# Side-chain swaps in a nanobody against a Nudix hydrolase

The starting design is a 122-residue nanobody that sits against a Nudix hydrolase domain-containing protein, using all three complementarity-determining regions (CDRs) and part of its framework.

Target: MRDEIRALVEALTPGDELEARHRATALAWLAGTADIFRRVKPRTPSPHLVAYFLLRDETDGAVLLVDHRKAGMWLPSGGHVEPGEHPAQTVRREMVEELGVPAVFAPALGERPAFLTVTGTVGPPAERHTDVSLWYVLTGCRDQKLIPDPAEFRAVRWWTPAEVAEGRPGTVEPHLSRMLAKLSRG

Starting nanobody: QVQLVESGGALVQPGGSLRLSCAASGFTFSDYAMRWYRQAPGKEREWVATIRPTGDITAYEDSVKGRFTISRDDARNTVYLQMNSLKPEDTAVYYCAKVSYDPYGPSSVDSWGQGTQVTVSS

Folding the sequences together gives this model.
């Protein structure tokens, strides 16, 4: 599995300097680590793999975000990559679990990630750790029916790239505007 | 603390049926999504099925769709896997898993059962 994840990361073309640094950091980690999966909650080992995914309406580039009850900000949907799981499998499982419909990967990318971040989580110091997050794009439509999990989310909402860019710091995932800018360039 | 105890694994013939159970304790069962995983000899553990806390949405791995059914009984703190039309390829140790949400959004398995052996063989 580690070699498959390295290949996914190597295939990414950075959209900006920060993604290039994150890619280099992730590749160095993958070369030196024995374990890429979280084994012990909340953070062990650190770093570990996360998969994020965005439903994207291609007509205006709007993306679906979730107001997660525990996070205090609007986030992409996602989950930890469980031991032995490919990140695309994580996306498929989480799409049904969180939003109630099957995942449809965007044709241009398929089951390859569009974006990579290496970020520290927020919260109590004892729970902080580093996520290596692979970001996937799913085909979405603003009018599609979703069945969000009420146990997880207070709300779900479509956000345009302009709305994301105008948001105050801490309102949305801090790297989201960079991903949306990358996607707009193709 | 959190305990998940699987039962119902057996030796069955191809085409047969089994019902697995997972008794849960040490947490408020109705608040959490539950999953079944399986691990065949020499292979990685693989996801089989998920059921939401509310029970209204289920999801399945493609090879088991139409044959397996996940359900939950919140009064008994138990999740089930009804397995029909069993094939030799379904031979594995089956694990129950409790899902919780990371404080920062992503979900994960936070507890595993010890597993129950299912063997499909003529």
């Amino acid at each position: 599995m580690r070699d498959e994840i390295r290949a996914l990361v190597e295939a990414l073309t950075p959209g900006d300097e920060l993604e290039a640094r994150h890619r280099a950091t992730a590749l160095a980690w993958l070369a030196g680590t024995a374990d890429i999966f979280r084994r012990v909650k909340p953070r062990t080992p650190s770093p570990h793999l996360v998969a994020y995914f965005l439903l994207r309406d291609e007509t205006d580039g709007a993306v679906l975000l979730v107001d997660h009850r525990k996070a205090g900000m609007w986030l992409p949907s996602g989950g930890h990559v469980e031991p032995g799981e490919h990140p695309a499998q994580t996306v498929r499982r989480e799409m049904v679990e969180e939003l109630g419909v099957p995942a449809v990967f965007a044709p241009a990318l398929g089951e390859r990630p569009a974006f990579l971040t290496v970020t520290g989580t927020v919260g109590p110091p004892a729970e902080r750790h580093t996520d290596v997050s692979l970001w996937y794009v799913l085909t979405g439509c603003r009018d599609q029916k979703l069945i969000p999990d009420p146990a997880e989310f207070r709300a779900v909402r479509w956000w345009t790239p302009a709305e994301v860019a105008e948001g105050r710091p801490g309102t949305v995932e801090p790297h989201l505007s960079r991903m949306l800018a990358k996607l707009s360039r193709g | 603390q959190v305990q998940l105890v699987e039962s119902g694994g057996a030796l069955v013939q191809p085409g047969g049926s089994l019902r697995l159970s997972c008794a849960a304790s040490g947490f408020t069962f109705s608040d959490y999504a539950m999953r079944w995983y399986r691990q065949a000899p020499g292979k990685e553990r693989e996801w089989v099925a998920t059921i939401r806390p509310t029970g209204d949405i289920t999801a399945y791995e493609d090879s088991v769709k139409g044959r397996f059914t996940i359900s939950r009984d919140d009064a008994r703190n138990t999740v089930y896997l009804q397995m029909n039309s069993l094939k030799p390829e379904d031979t594995a140790v089956y694990y129950c898993a409790k899902v919780s949400y990371d404080p920062y959004g992503p979900s994960s398995v936070d507890s595993w059962g010890q597993g129950t052996q299912v063997t499909v063989s003529s």

Numbering runs sequentially along each chain, without an antibody scheme. The nanobody's Arg35, Thr50 and Arg52 gather around an acidic target helix bearing Glu94, Glu97 and Glu98. CDR3 spreads across the target's Val50, His80 and the loop around Val122, while framework residues Glu44 and Trp47 add packing.

All structures and binding effects here are computed estimates that await experimental testing. Each mutant is made from the baseline, the best design so far, and compared with it.

## Thr50 to Ile

Swapping Thr50 to Ile in CDR2 gives a far poorer predicted binder. Threonine rests against target Glu97 and hydrogen-bonds to it. The mutant cannot be placed reliably, perhaps because isoleucine presents a larger, nonpolar group to that carboxylate.

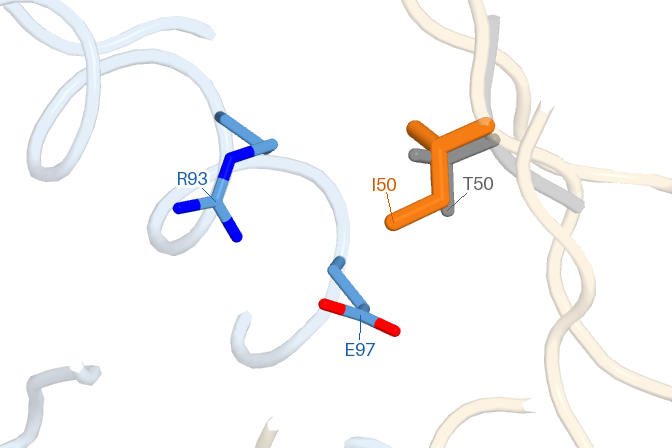
Thr50 to Ile, with the old side chain gray, the new one orange, and target Arg93 and Glu97 blue. Each close-up shows one of several predicted models, with close polar atoms joined by dashes; a bond that most other predictions lack is treated as absent in the text.

## Arg52 to His

The predicted effect of Arg52 to His, also in CDR2, is strongly negative. Arginine hydrogen-bonds to the backbone of target Glu97, Glu98 and Ile147 and lies against Asp149. No dependable complex emerges with histidine, which is probably too short to span these partners.

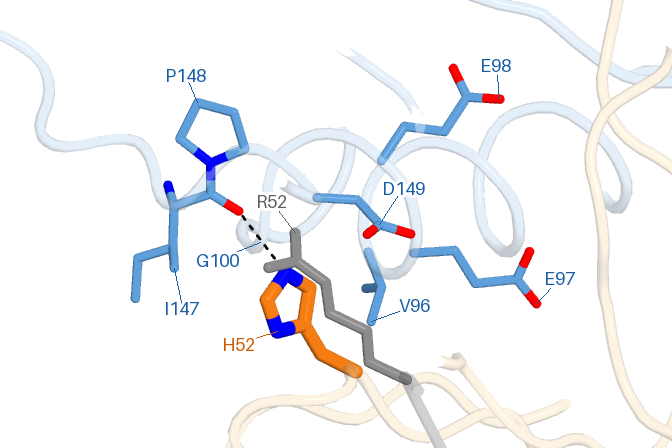
Arg52 to His near target Glu97, Glu98, Ile147 and Asp149.

## Gly105 to Asn

In CDR3, Gly105 to Asn makes a much poorer predicted binder. Glycine only grazes target His68, Leu75 and Glu152, and the mutant's placement is uncertain, so contacts do not explain the loss. The loop may need glycine's small size or backbone freedom.

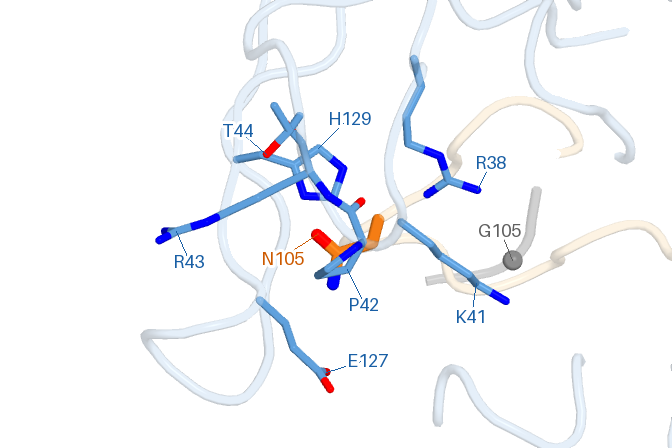
Gly105 to Asn, laid onto the earlier design's pose, with target Arg38, Lys41, Glu127 and His129.

## Arg52 to Asn

Changing Arg52 to Asn has a large negative effect on predicted binding. An amide can donate hydrogen bonds, but it lacks the reach and charge that arginine brings to the target backbone around Glu97 and Ile147. That may be why the mutant finds no convincing fit.

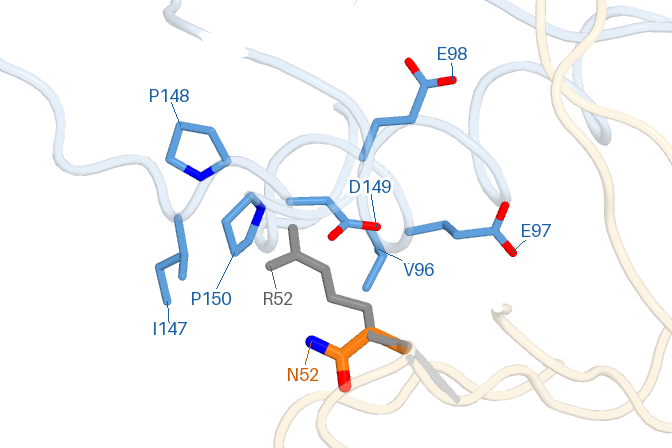
Arg52 to Asn, superimposed on the earlier pose, with target Glu97, Glu98 and Ile147.

## Asp102 to Glu

Asp102 to Glu in CDR3 leaves predicted binding about the same. The longer acid keeps the salt bridge to target Arg38 and reaches His80, while nanobody Pro106 picks up target Gly78. The added contacts bring no clear benefit, so Asp102 stays.

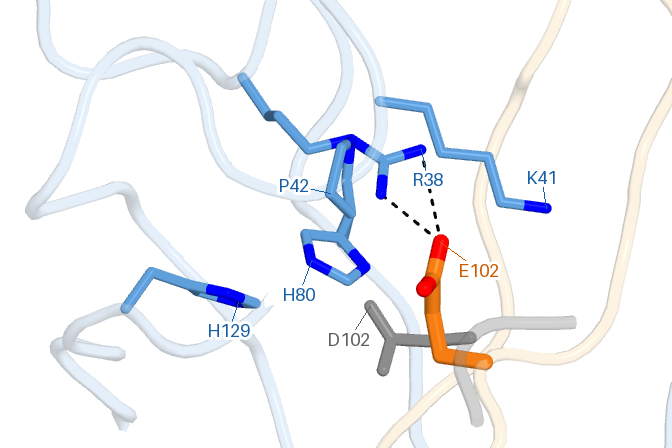
Asp102 to Glu beside target Arg38, Lys41 and His80.

## Arg35 to Asn

With Arg35 to Asn in CDR1, the nanobody is a far poorer predicted binder. Arginine forms salt bridges with target Glu82, Glu94 and Glu97, although it also lies against the like-charged Arg93. The mutant has no reliable placement, suggesting that a short, neutral amide cannot satisfy this acidic cluster.

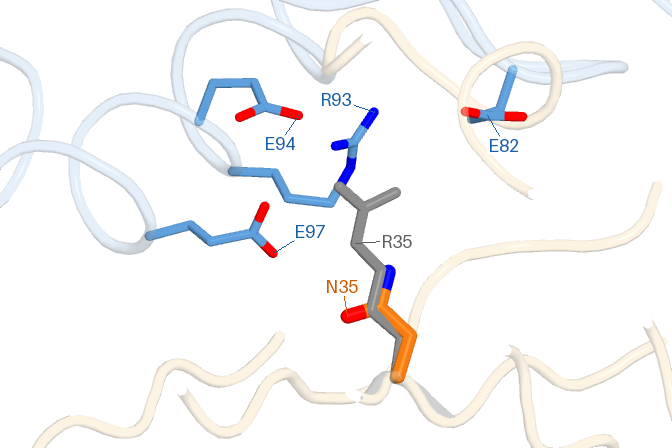
Arg35 to Asn, overlaid on the earlier pose, with target Glu82, Arg93, Glu94 and Glu97.

## Asp102 to Gln

The predicted effect of Asp102 to Gln is neutral. Glutamine gives up the salt bridge and only brushes target Arg38 and His80. Target Lys41 trades a hydrogen bond with nanobody Ser100 for one with the Asp110 backbone. The charge at 102 appears dispensable, but the baseline is unchanged.

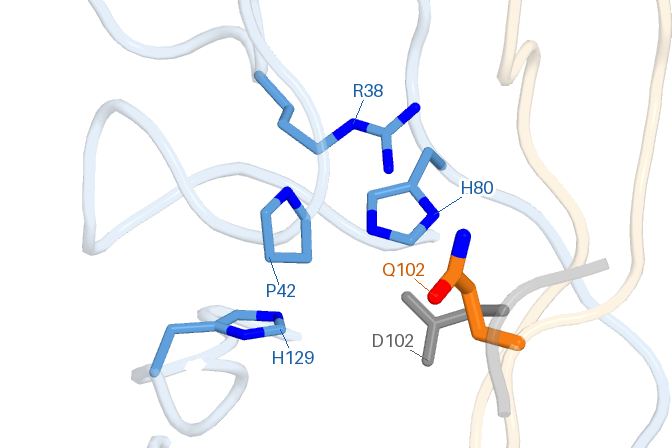
Asp102 to Gln near target Arg38 and His80.

## Tyr104 to Asn

Swapping Tyr104 to Asn in CDR3 yields a better predicted binder. Tyrosine lies along target Thr121, Val122 and Gly123 and hydrogen-bonds to the Val122 backbone, whereas asparagine only skims Tyr52, Leu75 and Thr121. Meanwhile, nanobody Tyr101 gains packing and a hydrogen bond with target Glu98. A smaller residue may let the rest of the loop settle more favorably. Asn104 enters the baseline.

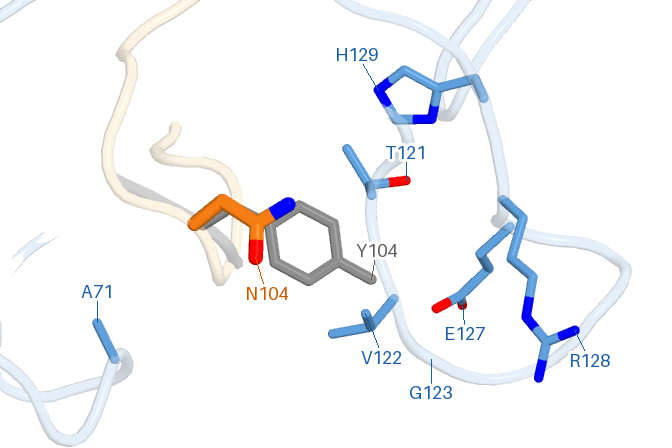
Tyr104 to Asn beside target Thr121, Val122 and Gly123.

## Pro103 to Tyr

Predicted binding is essentially unchanged by Pro103 to Tyr in CDR3. Proline hardly reaches target Ala71, while tyrosine lies against Lys70, Val122, Gly123 and Pro124. Nanobody Ile57 also meets target Gly100. The contacts do not explain why this broader packing brings no gain, and the swap is not kept.

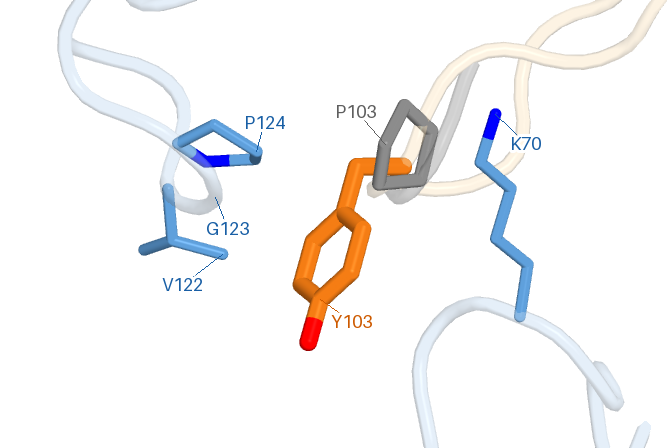
Pro103 to Tyr with target Lys70, Val122, Gly123 and Pro124.

## Ser107 to Asp

Ser107 to Asp in CDR3 has a strongly negative predicted effect. Serine's backbone pairs with that of target Gly78 and His80, and its hydroxyl hydrogen-bonds to Glu94. The mutant gives no trustworthy complex, plausibly because aspartate repels that glutamate.

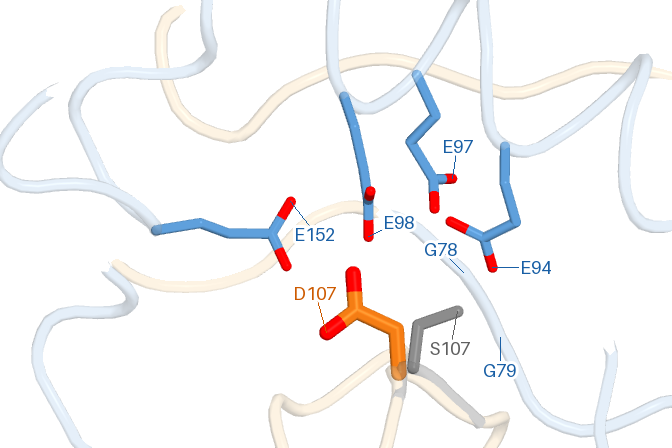
Ser107 to Asp among target Gly78, Glu94, Glu97 and Glu98.

## Arg52 to Gln

The Arg52 to Gln mutant is a much poorer predicted binder. In this baseline, arginine hydrogen-bonds to the backbone of target Pro148 as well as Glu97, Glu98 and Ile147. Glutamine leaves the binding mode unresolved; though longer than asparagine, it apparently still cannot stand in for the guanidinium group.

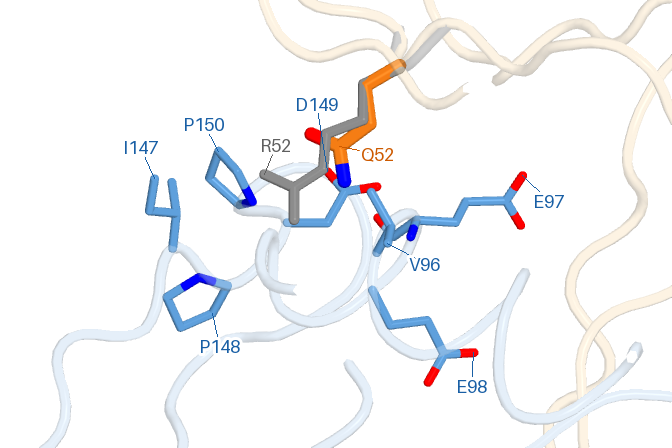
Arg52 to Gln, laid onto the earlier pose, with target Glu97, Glu98, Ile147 and Pro148.

## Val109 to Tyr

For Val109 to Tyr in CDR3, the predicted effect is large and negative. Valine nestles against target Glu82 and hydrogen-bonds to it through its own backbone. The mutant cannot be positioned with confidence, but a bulky ring could push that backbone away from its partner.

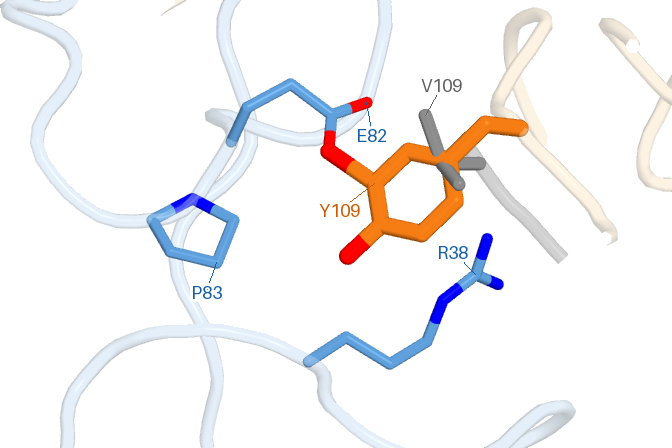
Val109 to Tyr near target Arg38, Glu82 and Pro83.

## Arg52 to Tyr

Arg52 to Tyr produces a far poorer predicted binder. No credible arrangement replaces arginine's hydrogen bonds to the target backbone. Together with histidine, asparagine and glutamine, tyrosine suggests that neither bulk nor polarity is enough: the site seems to need a long, positively charged donor.

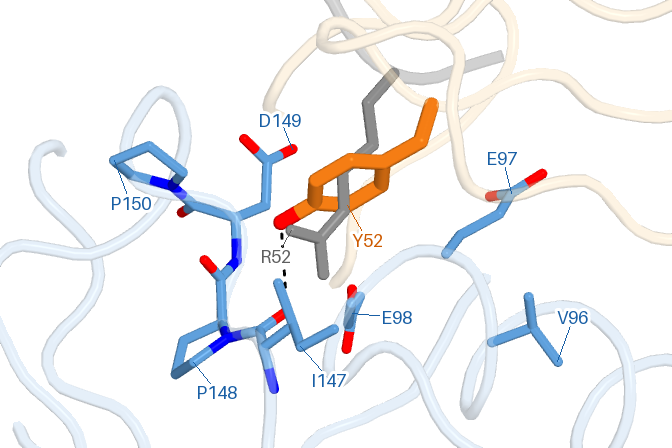
Arg52 to Tyr with target Glu97, Glu98, Ile147 and Asp149.

## Asn104 to Ser

Changing Asn104 to Ser makes little difference to predicted binding. Serine sits against target Thr121, which asparagine only brushes. Either small polar residue seems acceptable, and the baseline keeps Asn104.

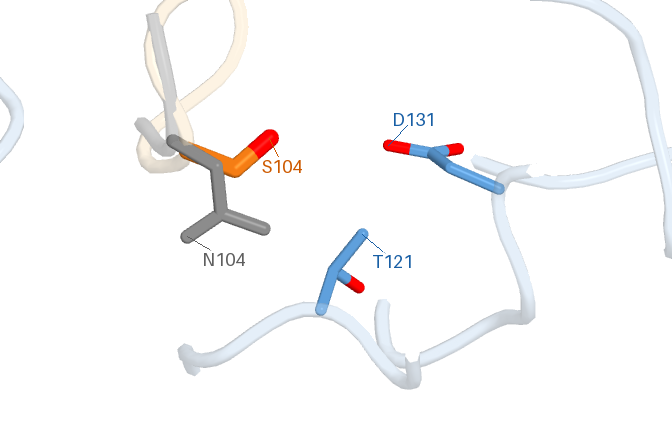
Asn104 to Ser near target Thr121 and Asp131.

## Pro103 to Phe

The Pro103 to Phe mutant is about as good a predicted binder as the baseline. Like tyrosine, phenylalanine covers target Lys70, Val122, Gly123 and Pro124, so this packing needs no hydroxyl. The nanobody's Tyr101 backbone gains a hydrogen bond to target Lys70, and its Asn104 gains one to the target's Val122 backbone. These additions bring no evident advantage, and proline stays.

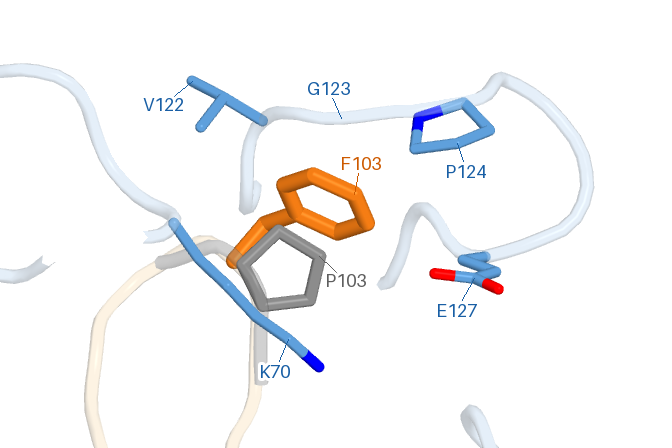
Pro103 to Phe beside target Lys70, Val122, Gly123 and Pro124.

## Asn104 to Arg

The predicted effect of Asn104 to Arg is sharply negative. Asparagine sits lightly by target Tyr52, Leu75 and Thr121, whereas the arginine mutant has no well-defined placement. A long, charged side chain may be hard to accommodate among these uncharged neighbors.

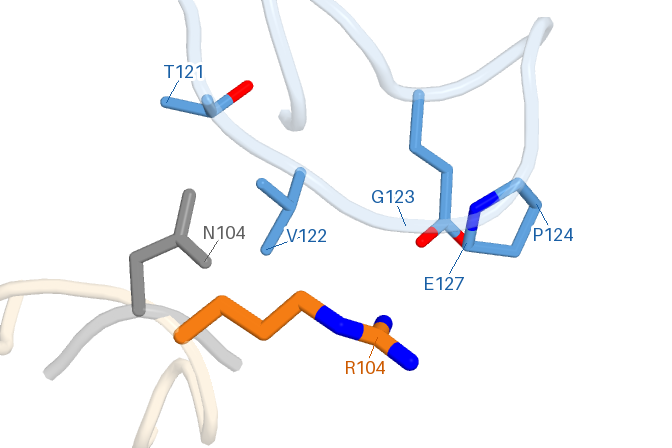
Asn104 to Arg with target Thr121, Val122 and Glu127.

## Pro106 to Met

Pro106 to Met in CDR3 has a positive predicted effect. Methionine retains proline's contacts with target Val50, Tyr52, Gly79 and His80 and adds Gly78. Nanobody Ile57 meets target Gly100, and hydrogen bonds form from nanobody Asn104 to the target's Val122 backbone and from the nanobody's Val109 backbone to target Arg38. In exchange, nanobody Ser100 and Asp102 lose their bonds to target Lys41 and Arg38, respectively.

The flexible, nonpolar side chain may fill this site better, or removing proline may relax the loop. Met106 joins Asn104 in the baseline.

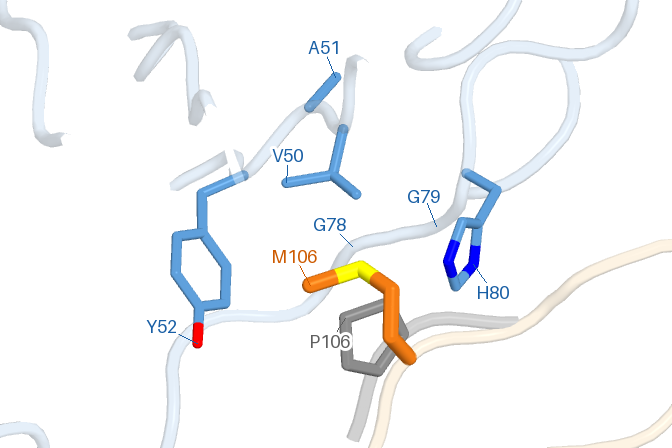
Pro106 to Met among target Val50, Tyr52, Gly78, Gly79 and His80.

## Pro103 to Tyr alongside Met106

In this background, Pro103 to Tyr gives a better predicted binder. Proline makes only glancing contact with target Lys70, Ala71, Val122 and Glu127, while tyrosine again lies against Lys70, Val122, Gly123 and Pro124. The same swap is neutral when the nanobody has Pro106, so Met106 may position the loop to profit from the ring. Tyr103 is kept.

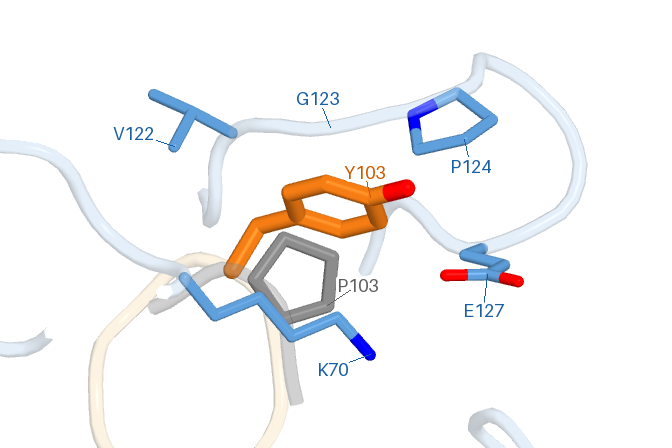
Pro103 to Tyr with target Lys70, Val122, Gly123, Pro124 and Glu127.

## The resulting design

The best design combines Pro103 to Tyr, Tyr104 to Asn and Pro106 to Met. It is a far better predicted binder than the starting nanobody, and its interface is modelled with confidence.

Final nanobody: QVQLVESGGALVQPGGSLRLSCAASGFTFSDYAMRWYRQAPGKEREWVATIRPTGDITAYEDSVKGRFTISRDDARNTVYLQMNSLKPEDTAVYYCAKVSYDYNGMSSVDSWGQGTQVTVSS

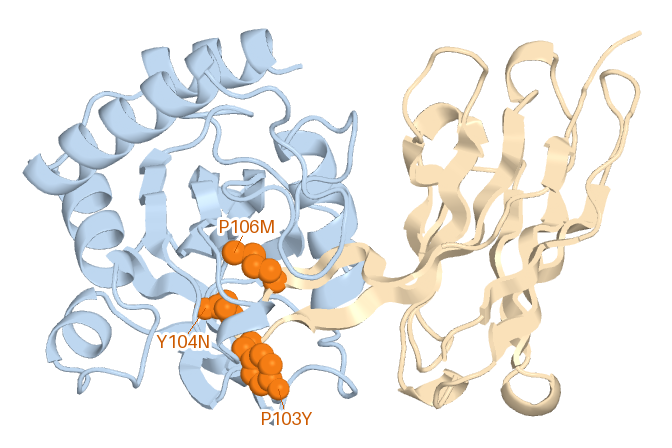
The whole final complex, with the target pale blue, the nanobody pale orange and the side chains that differ from the start as orange spheres.

## What this target wants from a binder

The predictions favor keeping the nanobody's polar anchors around the target's acidic helix: Arg35 for salt bridges, Arg52 for hydrogen bonds to the backbone, and the small hydroxyl side chains of Thr50 and Ser107 for the glutamates. They also favor retaining glycine at 105 and compact valine at 109.

The predicted gains lie in CDR3, with a small polar residue at 104, flexible and nonpolar methionine at 106 and, once that methionine is present, tyrosine at 103. Position 102 tolerates either acid or a neutral glutamine.

The models argue against replacing either anchoring arginine, putting an acid at 107 or a nonpolar group at 50, adding bulk at 105 or 109, and placing arginine at 104. Extra contacts alone do not ensure better predicted binding, and a neutral swap can be worth revisiting after a neighbor changes.